Biochemist: The target is the PilT protein-like protein from Methanospirillum, with this sequence: MKAFFDSNIFLYHLTGNYSLASEYIEKVEMGIIQGYINDIVYSEVILGFLRAQTQLSSKRIREKLPYISIDSDDLQDLFSIFINLPSHSGSYIFQIMNTYHLMPHDALIAASCKQYGLGKIVTNDSDFSRVDFLEIINPPIQES

The starting minibinder is: VKADEEFYFKIMRVMAENKEKFDEIIRSDPRYGRALNAVLNAAFFGGEVEFDEEEYRFLQSFL

Here is the predicted structure of the unmutated complex.
Amino acid sequence: MKAFFDSNIFLYHLTGNYSLASEYIEKVEMGIIQGYINDIVYSEVILGFLRAQTQLSSKRIREKLPYISIDSDDLQDLFSIFINLPSHSGSYIFQIMNTYHLMPHDALIAASCKQYGLGKIVTNDSDFSRVDFLEIINPPIQES
Amino acid sequence: VKADEEFYFKIMRVMAENKEKFDEIIRSDPRYGRALNAVLNAAFFGGEVEFDEEEYRFLQSFL
């Protein structure tokens, strides 16, 4: 199965929160799922992990950045099992935003999926439900 | 009720320290599971989350 992985799945896994998200990462490690990301996800995960580790706002991190150390080995190992798609989403972003009413970072994710023919996204973000060419794969969380 | 980022980080820390308890809540309670996920996303990415009084009381009970 081929699927794009949204940033929140990685952050649940990295922080030890919501163990069901880790099961999807494990399926990628086992070769059951071919996992895909792009540079948007890559960047969001790094910043989100810094926020979680330091418990600082992004503004505060920027101020303290020379004094913050990143344990890059674990992040690099985690990302190494995923296929990082090239950033060629620029031709689709405004169409995606106007059609599906997504914030720019989500629109870039959806545009990457469209450009590279990925029809499945692993995410807890319900905003992607508006995207008719994507099937949302949720970690098992109760639906209302 | 609106909360700040310090509140979100405190809840995230408590969740990580009590993983089995919060995994069970997320599995078994759609409302409070969503509230916990909303806190985690606010901690990871920033932003504001509005909670009703019951959700806020639930989250605050762990602090």

Structural biologist: All structures here are predicted, and the binding outcomes are computed from them rather than measured.

Biochemist: The first candidate makes two swaps in the binder, Met12Gln in helix 1 and Phe44Leu in helix 3. What happens?

Structural biologist: It is predicted to bind more tightly, so it becomes the reference, the design that subsequent swaps build on and are compared with. Met12 rests against the target's Ala52, whereas the amide-bearing Gln12 hydrogen-bonds to target Asn17 and Gln55. The smaller Leu44 gives up target Thr15 but keeps the packing against Leu11 and Tyr12 and a backbone hydrogen bond to Arg51. Elsewhere, binder Arg13 now meets target Gln55, and binder Asn41 bonds to target Tyr12. The added polar contacts may explain the gain, but neither swap can take sole credit.

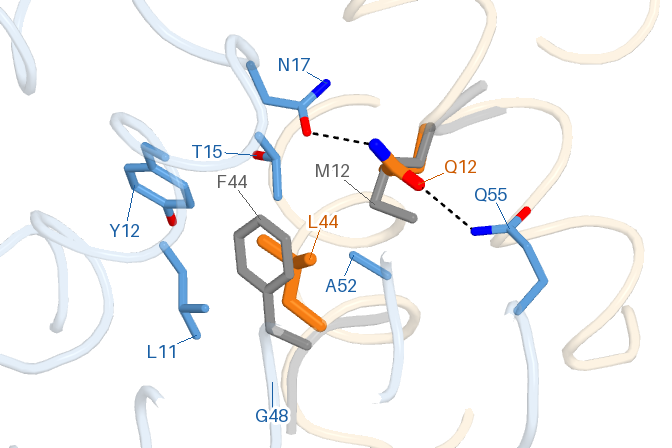
Met12Gln and Phe44Leu, with old side chains in gray, new ones in orange and target residues, including Leu11, Tyr12, Asn17 and Gln55, in blue. Dashes in these pictures mark polar contacts in a single prediction; the text counts only contacts that most of the models share.

Biochemist: What about Phe45Asp, in helix 3?

Structural biologist: Predicted binding is far weaker, and the reference stands. The Phe45 ring lies against the target's Ser7, Asn8 and Leu11; with aspartate, the binder cannot be placed reliably. A short, charged side chain is probably a poor cover for the leucine, since burying it means stripping away its water.

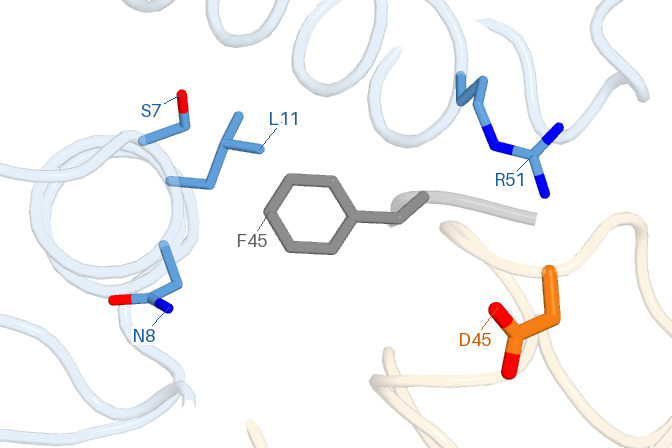
Phe45Asp, overlaid on the reference pose, beside target Ser7, Asn8 and Leu11.

Biochemist: How do Arg34Glu and Leu40Met fare together, in the same helix?

Structural biologist: This candidate is predicted to bind more weakly and is dropped. Arg34 only grazes target Ile141, and Glu34 only grazes target Gln142. Met40 sits against the target's Tyr12 and Asn17, just as Leu40 does. The contacts don't explain the loss, though the reversed charge or methionine's greater flexibility could contribute.

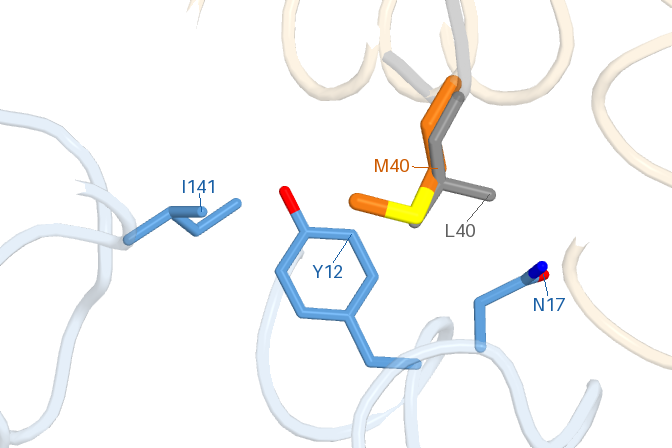
Leu40Met beside target Tyr12, Asn17 and Ile141.

Biochemist: And Asp23Ser in helix 2, with Ala43Asp in helix 3?

Structural biologist: The pair is predicted to bind far more weakly, so neither is kept. In the reference, Asp23 touches target Tyr18 and hydrogen-bonds to both the side chain and backbone of target Ser19, while Ala43 makes a backbone hydrogen bond to target Arg51. The candidate has no dependable bound structure. Serine may be too short to replace the carboxylate, or a charge may fit badly where alanine sits.

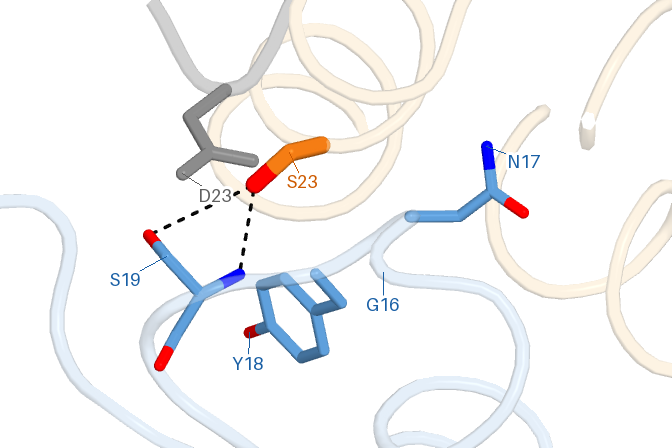
Asp23Ser near target Asn17, Tyr18 and Ser19.

Biochemist: What comes of Arg34Lys with Asn37Leu, both in helix 3?

Structural biologist: Predicted binding is about the same, and the reference stays. Lys34 makes fuller contact with target Ile141 than arginine does. Leu37 exchanges asparagine's hydrogen bond to target Tyr12 and contact with Ile141 for nonpolar packing against the target's Tyr12 and Tyr18. Meanwhile, target Asn17 loses binder Gln12 and picks up binder Met15 and Asp23. The gains and losses may simply cancel.

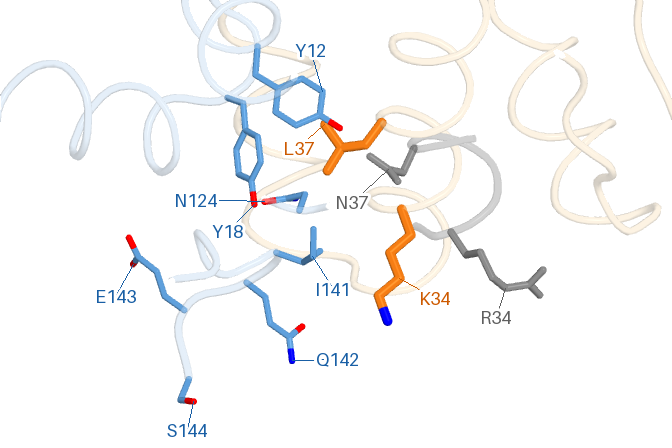
Arg34Lys and Asn37Leu among target residues including Tyr12, Tyr18 and Ile141.

Biochemist: What does Gln12Asp do on its own?

Structural biologist: It makes predicted binding far weaker, so glutamine stays. Gln12 hydrogen-bonds to the target's Asn17 and Gln55, but the aspartate version finds no convincing placement. Aspartate is shorter, charged and unable to donate a side-chain hydrogen bond. Since methionine also gives a workable interface, I infer that reach or neutrality matters here, beyond hydrogen bonding alone.

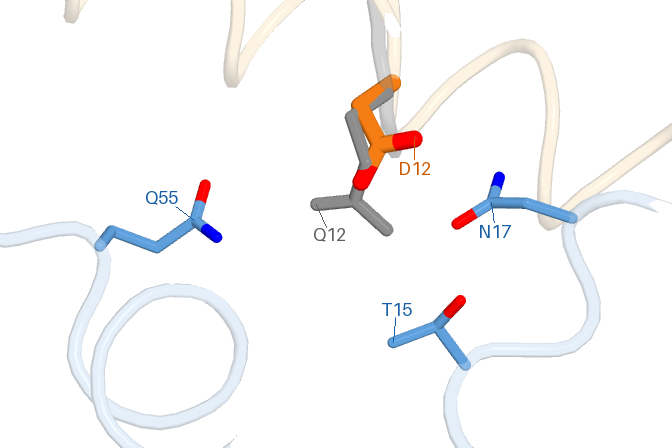
Gln12Asp, superimposed on the reference pose, with target Thr15, Asn17 and Gln55.

Biochemist: Suppose helix 1 takes Phe9Met and Ala16Thr.

Structural biologist: Then the binder is predicted to bind more weakly, and both swaps are set aside. Phe9 spreads across the target's Arg51, Gln55 and Leu56, while Ala16 just brushes its Thr15, Gly16 and Asn17. How the candidate sits is uncertain. Methionine may not replace the ring's broad face, or the branched threonine may crowd the target.

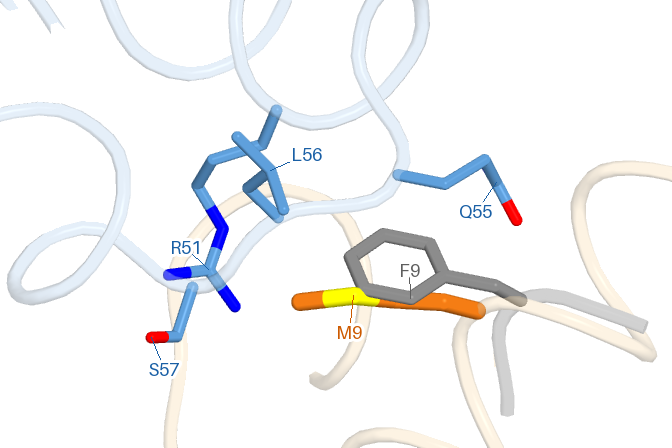
Phe9Met beside target Arg51, Gln55 and Leu56.

Biochemist: How about Asp23Glu together with Phe45Tyr?

Structural biologist: This one is predicted to bind more tightly and becomes the reference. Glu23 keeps the acid on a longer arm, still touching target Tyr18 and hydrogen-bonding to target Ser19. Tyr45 preserves the ring's packing against the target's Asn8 and Leu11 and, with its added hydroxyl, bonds to Ser7 and the backbone of Asn8. That seems to suit a partly greasy, partly polar patch, although this candidate cannot separate the swaps. The gain comes despite lost hydrogen bonds from binder Gln12 to target Gln55 and from binder Asn37 to target Tyr12.

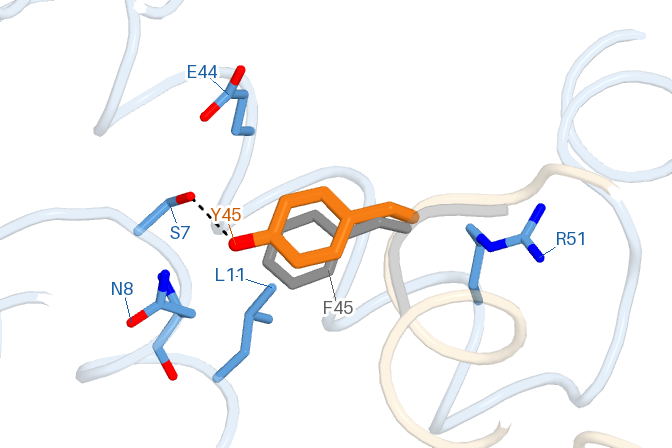
Phe45Tyr with target Ser7, Asn8, Leu11 and Glu44.

Biochemist: What is the result of Asn41Ile and Ala43Trp, in helix 3?

Structural biologist: Far weaker binding is predicted, and the reference is unchanged. Asn41 hydrogen-bonds to target Tyr12, which an isoleucine side chain cannot do. Ala43 lies close enough to target Arg51 for a backbone hydrogen bond, so tryptophan may find no room. Both explanations are tentative, because no trustworthy complex emerges.

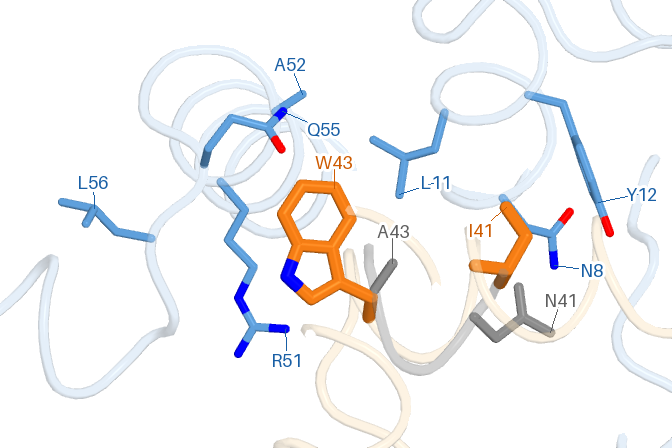
Asn41Ile and Ala43Trp near target residues including Tyr12 and Arg51.

Biochemist: And Arg13Ala in helix 1, combined with Glu23Arg?

Structural biologist: That candidate is predicted to bind far more weakly and is discarded. Its position on the target is unresolved. Alanine probably cannot reach target Gln55 as Arg13 does, and arginine at binder position 23 puts a positive hydrogen-bond donor where an acceptor meets target Ser19. Either change could be responsible.

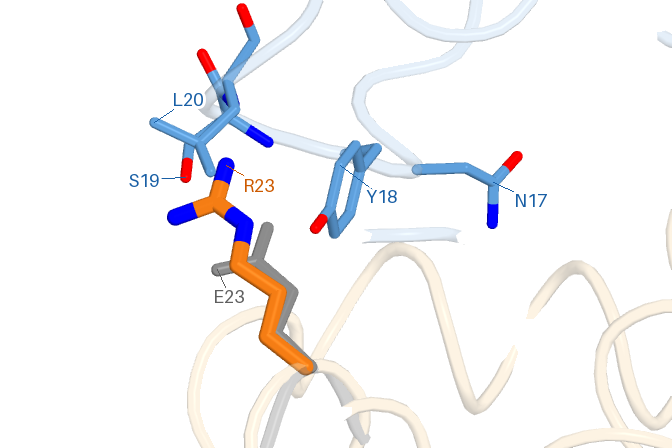
Glu23Arg, laid over the reference pose, near target Tyr18 and Ser19.

Biochemist: What if Glu23Asp alone restores the original acid?

Structural biologist: The binder is predicted to bind more weakly, so Glu23 stays. Both acids touch target Tyr18 and bond to the side chain and backbone of target Ser19, so the contacts leave the difference unexplained. Glutamate's extra length may allow better geometry. This does isolate the position: with binder Tyr45 present, the predictions prefer glutamate.

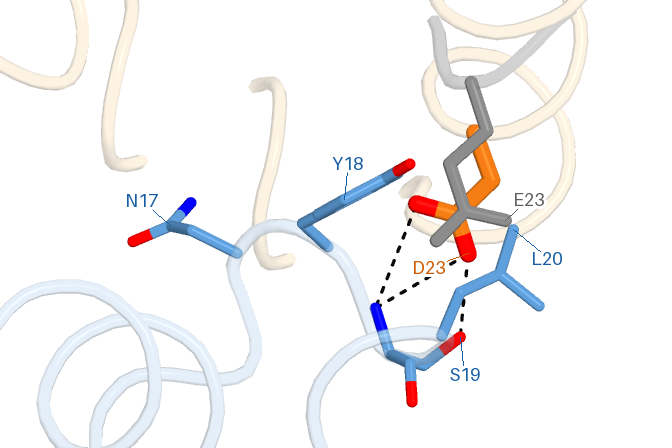
Glu23Asp alongside target Tyr18, Ser19 and Leu20.

Biochemist: How does Arg13Leu do by itself?

Structural biologist: Predicted binding becomes far weaker, and arginine is retained. Arg13 lies against target Gln55, whereas the leucine candidate has no well-defined binding arrangement. A long side chain with a polar tip probably suits that glutamine better than a shorter, purely nonpolar one, though this contact hardly accounts for so large a loss.

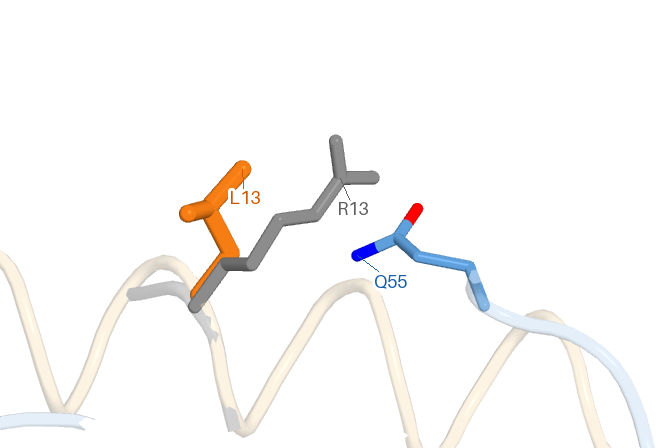
Arg13Leu, overlaid on the reference pose, beside target Gln55.

Biochemist: What about Arg13Glu paired with Leu44His?

Structural biologist: They are predicted to weaken binding and are not carried forward. Glu13 hydrogen-bonds to target Gln55 in place of arginine's packing. His44 keeps leucine's contacts with the target's Leu11 and Tyr12, adding a hydrogen bond to Thr15 and a backbone one to Arg51. However, binder Asn41 loses its bond to target Tyr12. New hydrogen bonds evidently don't guarantee a gain; perhaps they fail to repay the charge reversal or the cost of putting a polar ring on a nonpolar patch.

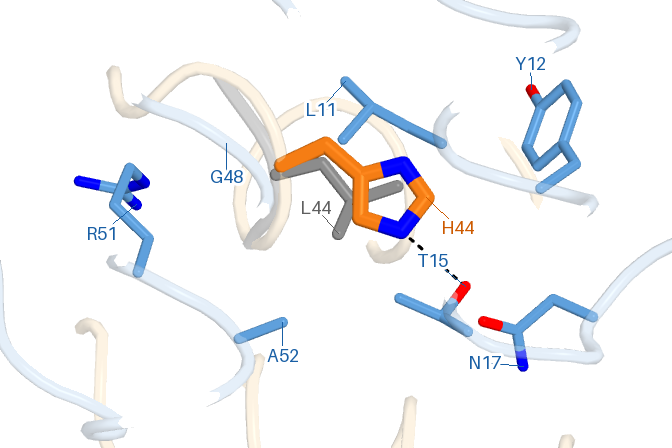
Leu44His with target Leu11, Tyr12, Thr15 and Arg51.

Biochemist: Where do Ala16Glu in helix 1 and Ala42Glu in helix 3 lead?

Structural biologist: To far weaker predicted binding, so both alanines remain. Ala16 skims the target from Thr15 to Asn17, and Ala42 has a backbone hydrogen bond to target Arg51. With the glutamates, the modelled complex is too uncertain to read. At least one of these sites may lack the room or the water exposure that a long acid needs.

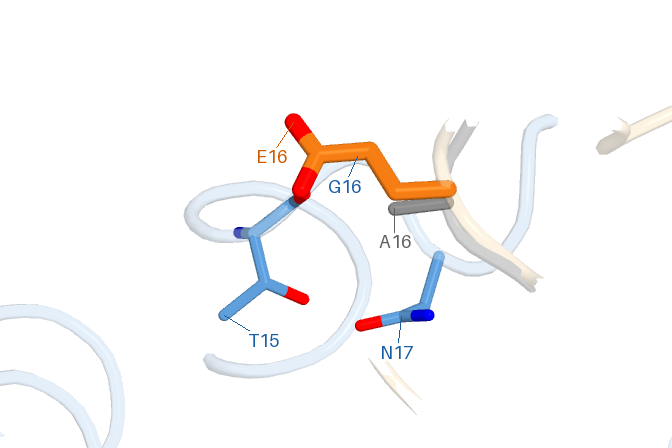
Ala16Glu, placed on the reference pose, near target Thr15, Gly16 and Asn17.

Biochemist: And if Phe9Glu accompanies Ala16Thr?

Structural biologist: The candidate is predicted to bind far more weakly and goes no further. It has no reliable placement to compare with Phe9's packing against target Arg51, Gln55 and Leu56. The same threonine with Met9 costs less, though against an earlier reference. That suggests binder position 9 needs nonpolar bulk more than a negative charge, even beside a target arginine.

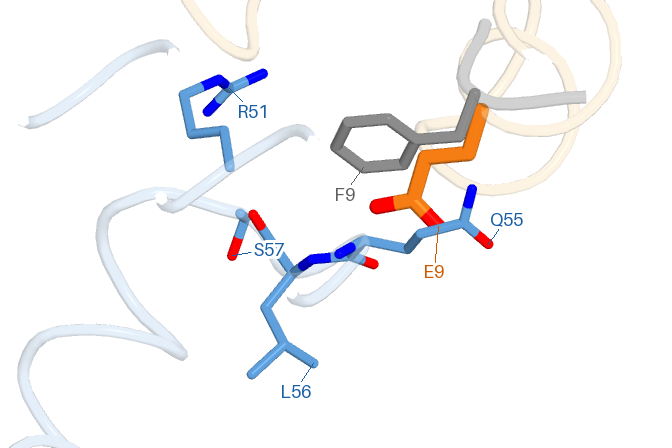
Phe9Glu, superimposed on the reference pose, with target Arg51, Gln55 and Leu56.

Biochemist: What happens with Asn41Asp and Leu44Phe?

Structural biologist: It is predicted to bind about as tightly as the reference, which stays. Asp41 loses asparagine's hydrogen bond to target Tyr12 and finds no lasting partner. Phe44 still covers the target's Leu11 and Tyr12, extends to Thr15 and Ala52, and makes a backbone bond to Arg51. Binder Tyr45 now touches target Ser7 without bonding to it and no longer packs against target Asn8. The larger ring may offset those losses.

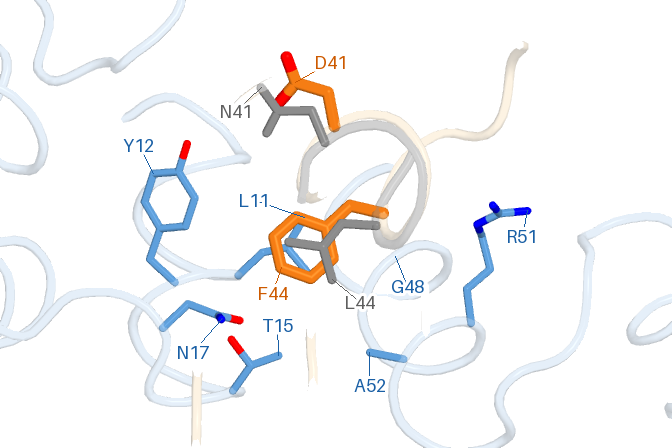
Asn41Asp and Leu44Phe near target Leu11, Tyr12, Thr15 and Ala52.

Biochemist: How does Asn37Phe fare alone?

Structural biologist: It is predicted to bind far more tightly and becomes the reference. Asn37 touches target Ile141 and bonds to the backbone of target Gln142. Phe37 instead settles against the target's Tyr12, Tyr18 and Asn124, and binder Lys19 and Glu23 gain packing against target Ser19. Leucine here, in the earlier candidate with Arg34Lys, also reaches the tyrosines but brings no net gain. So the benefit probably comes from a larger, flat aromatic ring fitting among them, more than from greasiness alone.

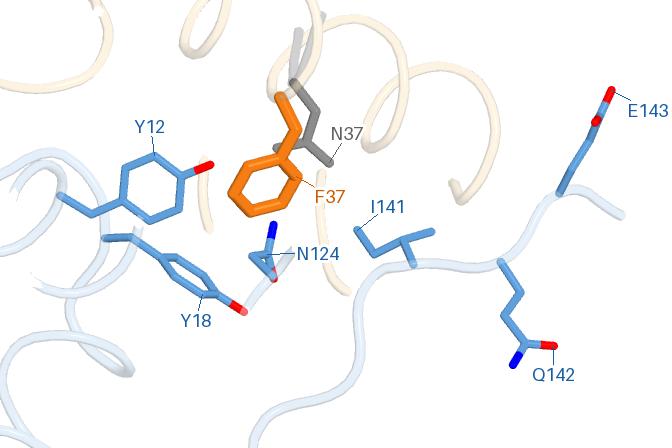
Asn37Phe among target Tyr12, Tyr18, Asn124 and Ile141.

Biochemist: What does Glu5Gly do, in helix 1?

Structural biologist: Weaker binding is predicted, so glutamate is kept. Glu5 forms a salt bridge with target Arg51 and touches target Ser57. Glycine, having no side chain, holds no consistent contact, and a hydrogen bond from binder Arg13 to target Gln55 also disappears. The missing charge pair is the likely cause, and glycine may loosen the helix too.

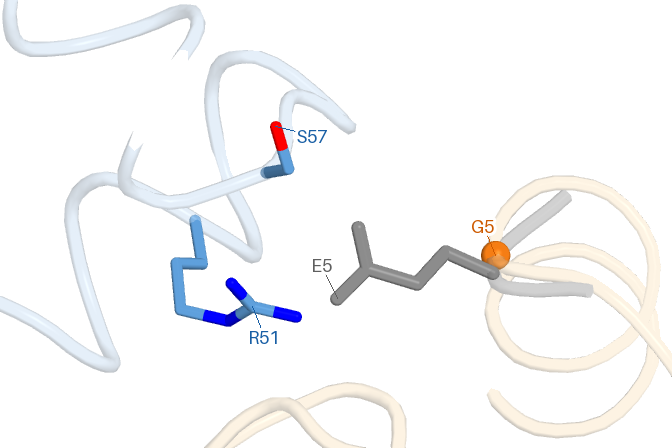
Glu5Gly beside target Arg51 and Ser57.

Biochemist: And Leu40Ala?

Structural biologist: It is predicted to bind far more weakly, and leucine stays. Leu40 presses against the target's Tyr12 and Asn17, while alanine makes no persistent contact. Binder Arg13 also loses its hydrogen bond to target Gln55, and binder Lys19 its contact with target Ser19. Trimming the leucine probably leaves a gap that unsettles the wider interface.

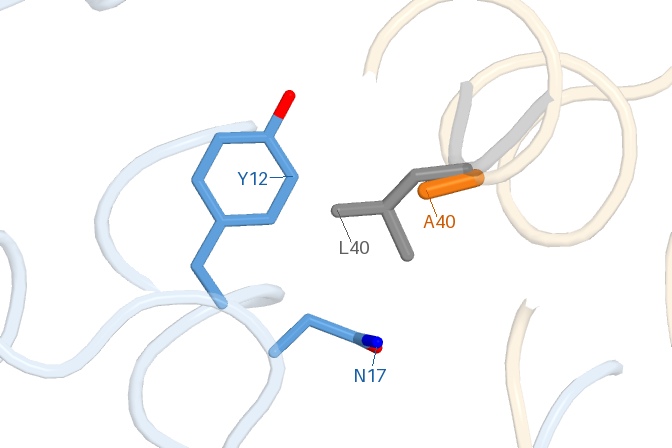
Leu40Ala next to target Tyr12 and Asn17.

Biochemist: Which design comes out best overall?

Structural biologist: The one carrying Met12Gln, Asp23Glu, Asn37Phe, Phe44Leu and Phe45Tyr. It is predicted to bind far more tightly than the starting design, with a confidently modelled interface. Its sequence is: VKADEEFYFKIQRVMAENKEKFEEIIRSDPRYGRALFAVLNAALYGGEVEFDEEEYRFLQSFL

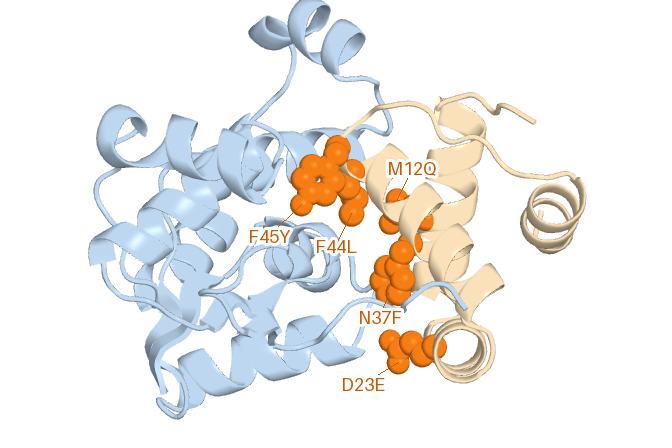
The whole final complex, with the target in pale blue, the binder in pale orange and side chains that differ from the start as orange spheres.

Biochemist: So what does this target want from a binder?

Structural biologist: The predictions favor nonpolar packing from helix 3 over the target's Leu11, Tyr12 and Tyr18. On the binder, that means an aromatic ring at 37, leucine at 40, leucine or phenylalanine at 44, and a ring at 45, where tyrosine can also bond to target Ser7 and Asn8. Phenylalanine at binder position 9 covers another patch, around target Leu56.

Around this packing, they favor polar side chains with reach: binder Glu5 for target Arg51, binder Gln12 and Arg13 for the target loops bearing Asn17 and Gln55, and binder Glu23 for target Ser19.

They disfavor aspartate at binder positions 12 and 45, leucine at 13, and cutting back the side chains at 5 and 40. Alanine looks safest at 16, 42 and 43, where the binder runs close to the target, although the case against bulk or charge there rests on paired swaps.